# Antibody substitutions against a GntR family regulator

The binder covers a helical surface on a GntR family transcriptional regulator from *Limimaricola cinnabarinus*. Two stretches of sequence form this patch, where leucines lie among acidic and basic side chains.

Target sequence: MTELREENFLREAVEVAAVARVAQIRTDAQLARLSRNLKLQGLLVEDGDFQGFFEADLEFHELILGFTGFPKVALVVGQMSFQLRRARMLILPEAGRPAETLDEHGAIMRAIEARDAEAARAAMSRHLRQLIHRIEPLELHHPEYFRPS

Starting antibody Fv: VH: DVQLQESGPSLVKPSQTLSLTCSVTGDSKKIIIRSWIRKFPGNRLEYMGYVLNPDYTTYNPSLKSRISITRDTSKNQYYLDLNSVTTEDTATYYCANGVGSYWGQGTLVTVSA VL: DIVLTQSPATLSVTPGNSVSLSCRASQSVYRDLHWYQQKSHESPRLLIKFSRYRNSGIPSRFSGSGSGTDFTLSINSVETEDFGMYFCQQVGSRNQTFGGGTKLEIK

Backbone model:
């Protein structure tokens, strides 16, 4: 619980910086890979394949981290994201939240396509804060989902 | 139980803008990728493009200088604008979701003087 | 962009027989290929998604296979309602494309 909030704080600090860098330096090939992943996310949500959507969502973030050109950044954040991954699995199939997540990814993609570092920062920051916002009601009403490991 | 329906003019003059509306009724949350596709005489299908929230779009490169796909979520509608049409734009226009499980009925648009 | 070539252009079959329709991509689209049926004056109907998964409500006589560049739609024991046009669509690139279609007609 506290560990989850600490992971999200660190993740927000790193991924916001990463996406801002990627918006400025990405190649057209890297944009195409991100765009393909985003389209796949949309298709999986429409198809009701929420497990597949979750996997594509994880890949979207991993691609952005990898495209910074800093492989240690991607490795460190990947190692620390398992609690956030678990929490996302708990909330994704409920209340249309995959569609909200996809909307947030769309805003990130538009900023990356436009090479707009400030828009990319804002879009990623807003997106990452939504995980905590979606989790807080679950923690209050379903504390059993948040048992310490 | 999602339904999509195209509406707009059936006849447009060359050089004008073709404007179509896709109305979504029923469980609109199942429509994530909002697409336009057209079918030419002779059964050739062309994917024109799509819009994702908030306004991420991808357009067919052959159309990108002429096409705009927009949406109004408060009305459960999305739109196609195709500028500077010619007789070669005569086609049946469909709106559809991304995976293609929901399609409108299609609307024939004829471009002629 | 990725060109999808469907063959044959026309396929004549006696009901009860089985057929295979081919779709070949100019570059790999992985498994990101859909199959549609379109009858006269109707909208396209999704049959197979992601190369091999039947859409909800599609009879089991329809099946799909393939990955990369070569894809097949198979129809076991063709029924009279199966006649019409069949299209493949690739969704593996930013610019999605359709094949030119195969007409399935009664022999």
């Amino acid at each position: 619980m506290t560990e989850l909030r600490e992971e999200n704080f660190l993740r927000e600090a790193v991924e916001v910086a990463a996406v801002a860098r990627v918006a400025q330096i990405r190649t057209d090939a890297q944009l195409a890979r991100l765009s393909r992943n985003l389209k796949l996310q949309g298709l999986l949500v429409e198809d009701g394949d929420f497990q597949g959507f979750f996997e594509a969502d994880l890949e979207f973030h991993e691609l952005i981290l990898g495209f910074t050109g800093f492989p240690k950044v991607a490795l460190v954040v990947g190692q620390m994201s398992f609690q956030l991954r678990r929490a996302r699995m708990l909330i994704l199939p409920e209340a249309g939240r995959p569609a909200e997540t996809l909307d947030e990814h769309g805003a990130i993609m538009r900023a990356i396509e436009a090479r707009d570092a400030e828009a990319a920062r804002a879009a990623m920051s807003r997106h990452l804060r939504q995980l905590i916002h979606r989790i807080e009601p679950l923690e209050l009403h379903h504390p059993e989902y948040f048992r310490p490991s | 139980d999602v339904q999509l329906q195209e509406s707009g003019p059936s006849l447009v003059k060359p050089s004008q803008t073709l404007s179509l509306t896709c109305s979504v009724t029923g469980d609109s949350k199942k429509i994530i990728i909002r697409s336009w596709i057209r079918k030419f005489p002779g059964n050739r299908l062309e994917y024109m493009g799509y819009v994702l929230n908030p306004d991420y779009t991808t357009y067919n490169p052959s159309l990108k200088s002429r096409i705009s796909i927009t949406r109004d979520t408060s009305k459960n509608q999305y739109y196609l604008d195709l500028n500077s049409v010619t007789t070669e734009d005569t086609a049946t226009y469909y709106c559809a979701n991304g995976v293609g499980s929901y399609w409108g009925q299609g609307t024939l648009v004829t471009v002629s003087a | 962009d990725i060109v999808l070539t469907q063959s044959p252009a026309t396929l004549s079959v006696t009901p009860g027989n089985s057929v295979s329709l081919s779709c070949r991509a100019s570059q790999s689209v992985y498994r990101d290929l859909h199959w549609y049926q379109q009858k006269s004056h109707e909208s396209p109907r999704l049959l197979i998604k992601f190369s091999r998964y039947r859409n909800s409500g599609i009879p089991s006589r329809f099946s799909g296979s393939g990955s990369g560049t070569d894809f097949t739609l198979s129809i076991n024991s063709v029924e009279t309602e199966d006649f019409g046009m069949y299209f493949c669509q690739q969704v593996g690139s930013r610019n999605q494309t359709f094949g030119g279609g195969t007409k399935l007609e009664i022999k």

All structures and binding outcomes here come from computation, not measurement. H: and L: mark the binder's heavy and light chains, each numbered sequentially, and unprefixed residues belong to the target. Each round is compared with the working design, the best so far.

## Round 1: H:I32V/L:G92Y

H:Ile32, in CDR-H1, rests against Val45 and Glu46, while the backbone of L:Gly92, in CDR-L3, hydrogen-bonds to Arg36. The pair is predicted to bind better and is carried forward.

H:Val32 keeps the old contacts and adds Leu102, and L:Tyr92 lies against Arg36. An aromatic ring can cover much of an arginine side chain, which may help, but this round cannot separate the substitutions.

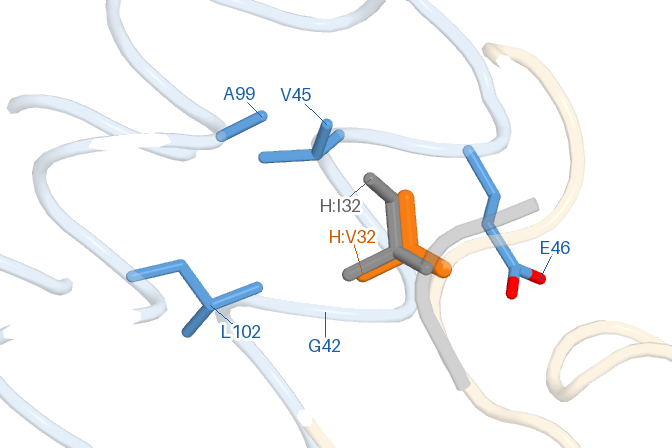
H:I32V, with the old side chain gray, the new one orange, and target residues including Val45, Glu46 and Leu102 blue. The close-ups each come from a single predicted structure, whose polar contacts are dashed; a bond that most other predictions lack is treated as absent in the text.

## Round 2: L:D32Y

L:Asp32, in CDR-L1, starts out paired with Arg36 but only grazes it in the working design. With tyrosine here, the antibody is predicted to bind better, so the substitution stays.

L:Tyr32 meets Leu40, L:Phe50 shifts from Leu40 and Leu43 to Asp47, and L:Tyr92 gains a hydrogen bond to Arg36. An uncharged residue may suit this leucine-lined spot better than a poorly paired carboxylate.

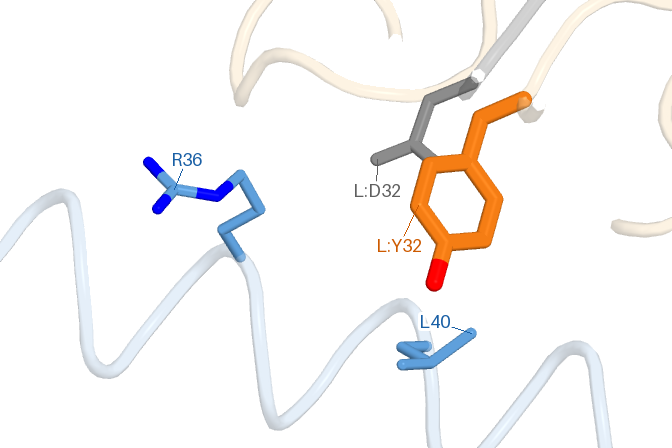
L:D32Y beside Arg36 and Leu40.

## Round 3: H:Y50A/H:G98L

H:Tyr50, in CDR-H2, touches Lys39, and the backbone of H:Gly98, in CDR-H3, hydrogen-bonds to Glu46. This variant is predicted to bind far worse and is dropped.

No reliable pose emerges, so contacts cannot explain the result. Lost aromatic packing and crowding at the glycine site are both possible.

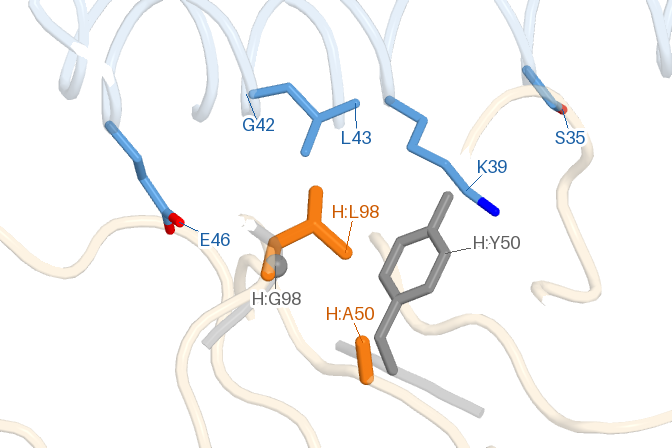
H:Y50A/H:G98L with Lys39, Leu43 and Glu46.

## Round 4: L:R94E

L:Arg94, in CDR-L3, hydrogen-bonds to Ser35 and forms a salt bridge with Glu113. Reversing its charge leaves predicted binding about the same, and arginine stays.

L:Glu94 loses the bridge but keeps the Ser35 bond and adds one to the backbone of Arg36. These changes may offset each other.

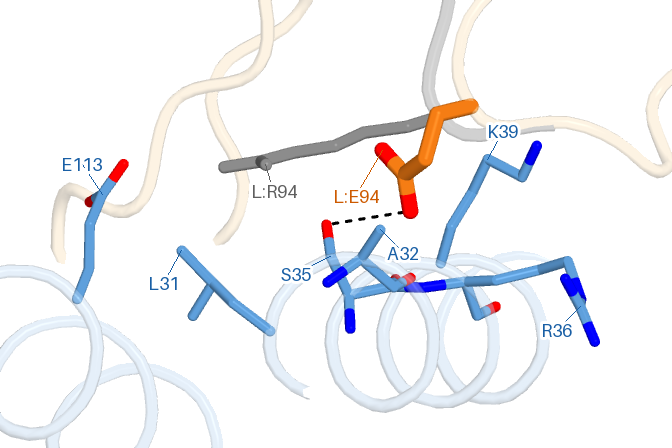
L:R94E near Ser35, Arg36 and Glu113.

## Round 5: L:Y32R/L:Y92T

These tyrosines cover Leu40 and Arg36, respectively. With both replaced, the design is predicted to bind far worse and is set aside.

L:Arg32 still reaches Leu40 but brings positive charge close to Arg36, while L:Thr92 only brushes Arg36 and Lys39. Repulsion and the loss of the L:Tyr92 contacts could both contribute.

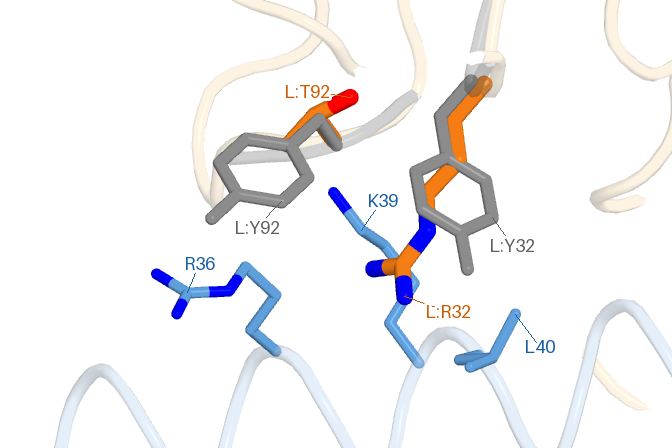
L:Y32R/L:Y92T with Arg36, Lys39 and Leu40.

## Round 6: H:V32I

H:Val32 contacts Gly42, Val45, Glu46 and Leu102. The reversion to isoleucine is predicted to bind about equally well, and valine remains.

H:Ile32 gives up Gly42 and Leu102 but preserves the backbone bond to Glu46. The extra packing therefore seems dispensable, making L:G92Y the likelier source of the first round's gain.

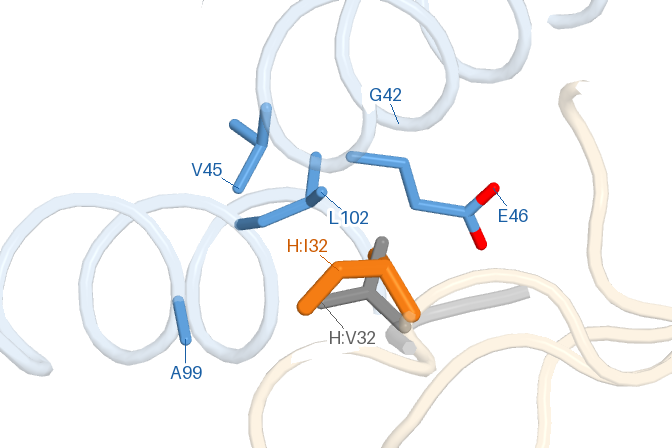
H:V32I among Gly42, Val45, Glu46 and Leu102.

## Round 7: H:Y56I/H:T58S

In CDR-H2, H:Tyr56 hydrogen-bonds to Ser35 and lies against Leu38, Met109 and Arg110, while H:Thr58 skims Ser35. Predicted binding hardly moves, and neither substitution is kept.

H:Ile56 loses the hydrogen bond but retains the nonpolar contacts and adds Gly106. H:Ser58 has no lasting partner. Hydrophobic coverage may matter more here than the tyrosine hydroxyl.

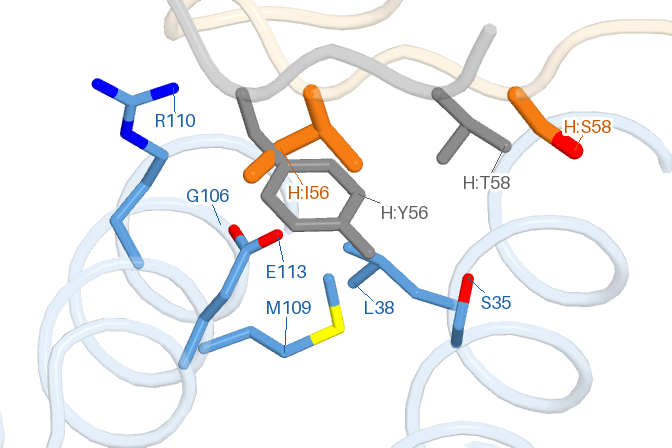
H:Y56I/H:T58S near Ser35, Leu38, Met109 and Arg110.

## Round 8: H:P54L/H:D55S

In the same loop, H:Pro54 sits on Asp103, Gly106 and Ala107, and H:Asp55 just reaches Arg110. The variant is predicted to bind much as before, so the working design stands.

H:Leu54 touches Asp103 and bonds to it through the backbone, while H:Ser55 makes only glancing contacts. This part of the loop appears tolerant.

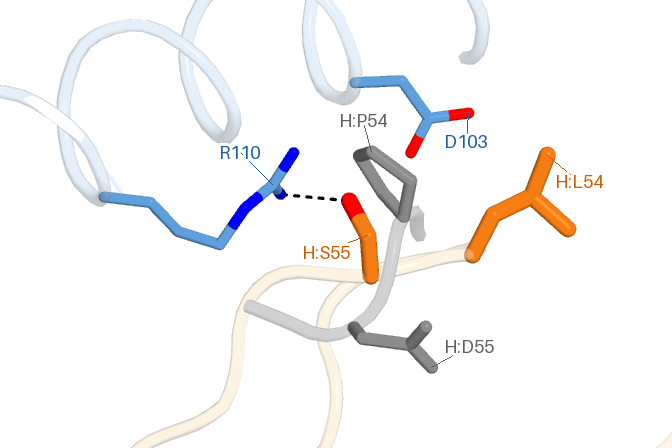
H:P54L/H:D55S by Asp103 and Arg110, with the old binder overlaid on the new pose.

## Round 9: H:P54Y/L:F50N

H:Pro54, over Asp103, Gly106 and Ala107, now changes together with L:Phe50, a CDR-L2 residue touching Asp47. The combination is predicted to bind worse and is discarded.

H:Tyr54 contacts Asp103 and Ala107 and makes a backbone bond to Arg110, but L:Asn50 has no stable contact. Losing the phenyl ring may be costly, although H:Val32 and H:Ile33 also lose some packing.

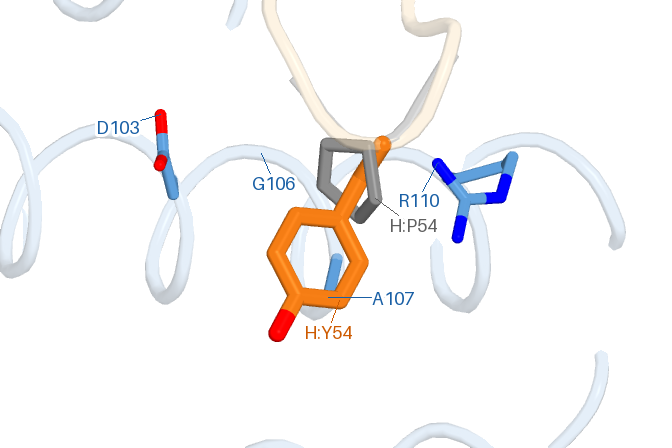
H:P54Y with Asp103, Gly106, Ala107 and Arg110.

## Round 10: H:Y50W/H:G98M

H:Tyr50, against Lys39, and H:Gly98, bonded to Glu46, both become larger. The result is predicted to bind far worse, and the original residues stay.

H:Trp50 loses Lys39. H:Met98 keeps the backbone bond and reaches Lys39 and Leu43, while H:Ile33 loses both. The added bulk may displace existing packing.

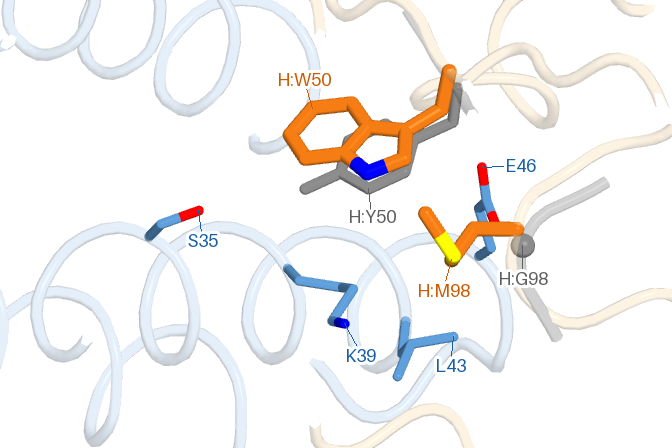
H:Y50W/H:G98M near Lys39, Leu43 and Glu46.

## Round 11: H:P54S/L:Y53K

H:Pro54 rests on Asp103, Gly106 and Ala107, whereas L:Tyr53, in CDR-L2, has no consistent target contact. This variant is predicted to bind better and becomes the working design.

L:Lys53 forms a salt bridge with Asp47, joining the framework residue L:Lys49. H:Ser54 touches Asp103 and Gly106, and its backbone bonds to Arg110. The new charge pair is a plausible cause, though neither substitution is tested alone.

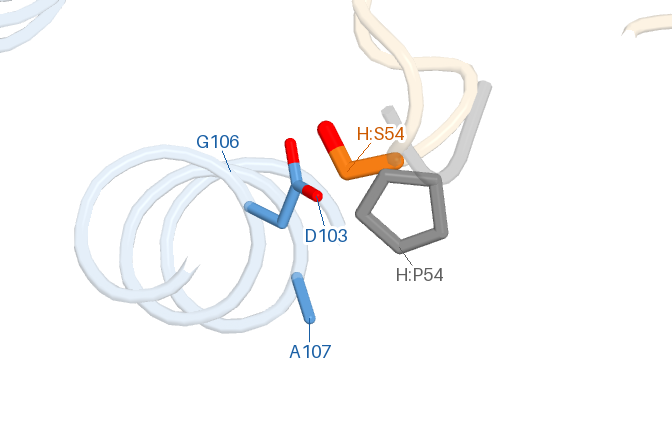
H:P54S beside Asp103, Gly106 and Ala107.

## Round 12: H:G98Y/L:Y32A

H:Gly98 offers its backbone to Glu46, and L:Tyr32 covers Leu40. After both substitutions, the antibody is predicted to bind far worse, so neither is retained.

H:Tyr98 hydrogen-bonds to Lys39 and touches Leu43, but H:Ile33 loses Leu43 and L:Ala32 loses Leu40. Every replacement of this glycine accompanies a large predicted loss, suggesting limited room, though each comes with another substitution.

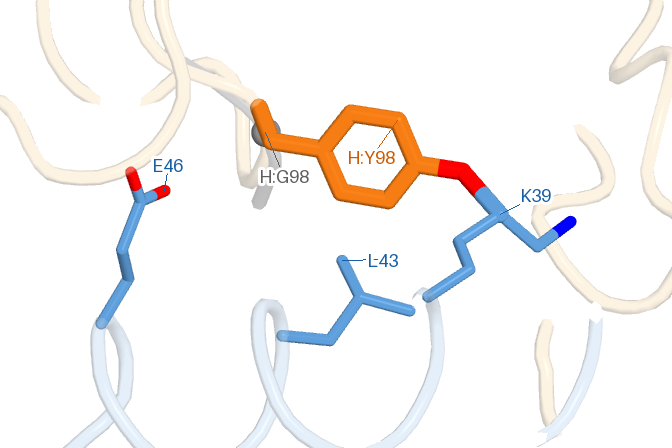
H:G98Y with Lys39, Leu43 and Glu46.

## Round 13: H:N97Y/L:Q96E

H:Asn97, in CDR-H3, hydrogen-bonds to Glu46, and L:Gln96, in CDR-L3, leans on Lys39. This pair is predicted to bind worse and is left behind.

L:Glu96 gains a salt bridge with Lys39, but H:Tyr97 scarcely meets Glu46. The lost hydrogen bond may outweigh the new charge pair.

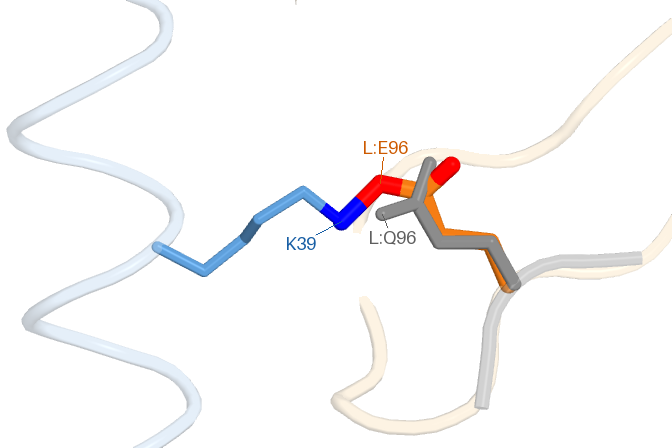
L:Q96E beside Lys39.

## Round 14: L:Y32T/L:S93G

L:Tyr32 contacts Leu40, and L:Ser93, in CDR-L3, bonds to Lys39 through its backbone. Predicted binding is essentially unchanged, and the working design stands.

L:Gly93 preserves that bond, which needs no side chain, while L:Thr32 loses Leu40. The second round's gain may thus owe more to removing aspartate than to adding a ring.

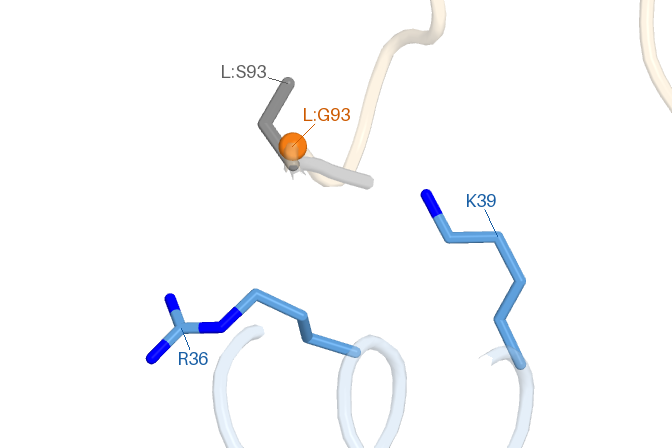
L:S93G near Arg36 and Lys39.

## The final design

The best design comes from round 11. It carries H:I32V/H:P54S/L:D32Y/L:Y53K/L:G92Y and is predicted to bind far better than the start, with a confidently modelled interface.

Final sequences: VH: DVQLQESGPSLVKPSQTLSLTCSVTGDSKKIVIRSWIRKFPGNRLEYMGYVLNSDYTTYNPSLKSRISITRDTSKNQYYLDLNSVTTEDTATYYCANGVGSYWGQGTLVTVSA VL: DIVLTQSPATLSVTPGNSVSLSCRASQSVYRYLHWYQQKSHESPRLLIKFSRKRNSGIPSRFSGSGSGTDFTLSINSVETEDFGMYFCQQVYSRNQTFGGGTKLEIK

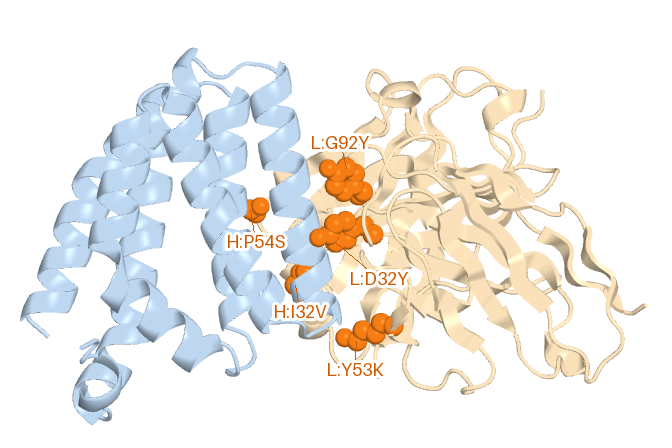
The final complex, with the target pale blue, the binder pale orange and side chains that differ from the start as orange spheres.

## What this target wants

The predictions favor a hydrogen-bond network around Glu46, built from H:Asn97 and the backbones of H:Val32, H:Ile33, H:Gly98 and H:Val99. Along the same helix, they favor H:Tyr50 and the CDR-L3 backbone at Lys39, an aromatic L:Tyr92 against Arg36, an uncharged residue at L:32, and lysines at L:49 and L:53 joining L:Phe50 at Asp47. Positions H:54 to H:56 appear more forgiving, with either tyrosine or isoleucine supplying hydrophobic cover at H:56.

Judging mostly from paired substitutions, the predictions argue against bulk at H:98, replacing H:Tyr50, L:Phe50 or H:Asn97, and placing positive charge at L:32 beside Arg36.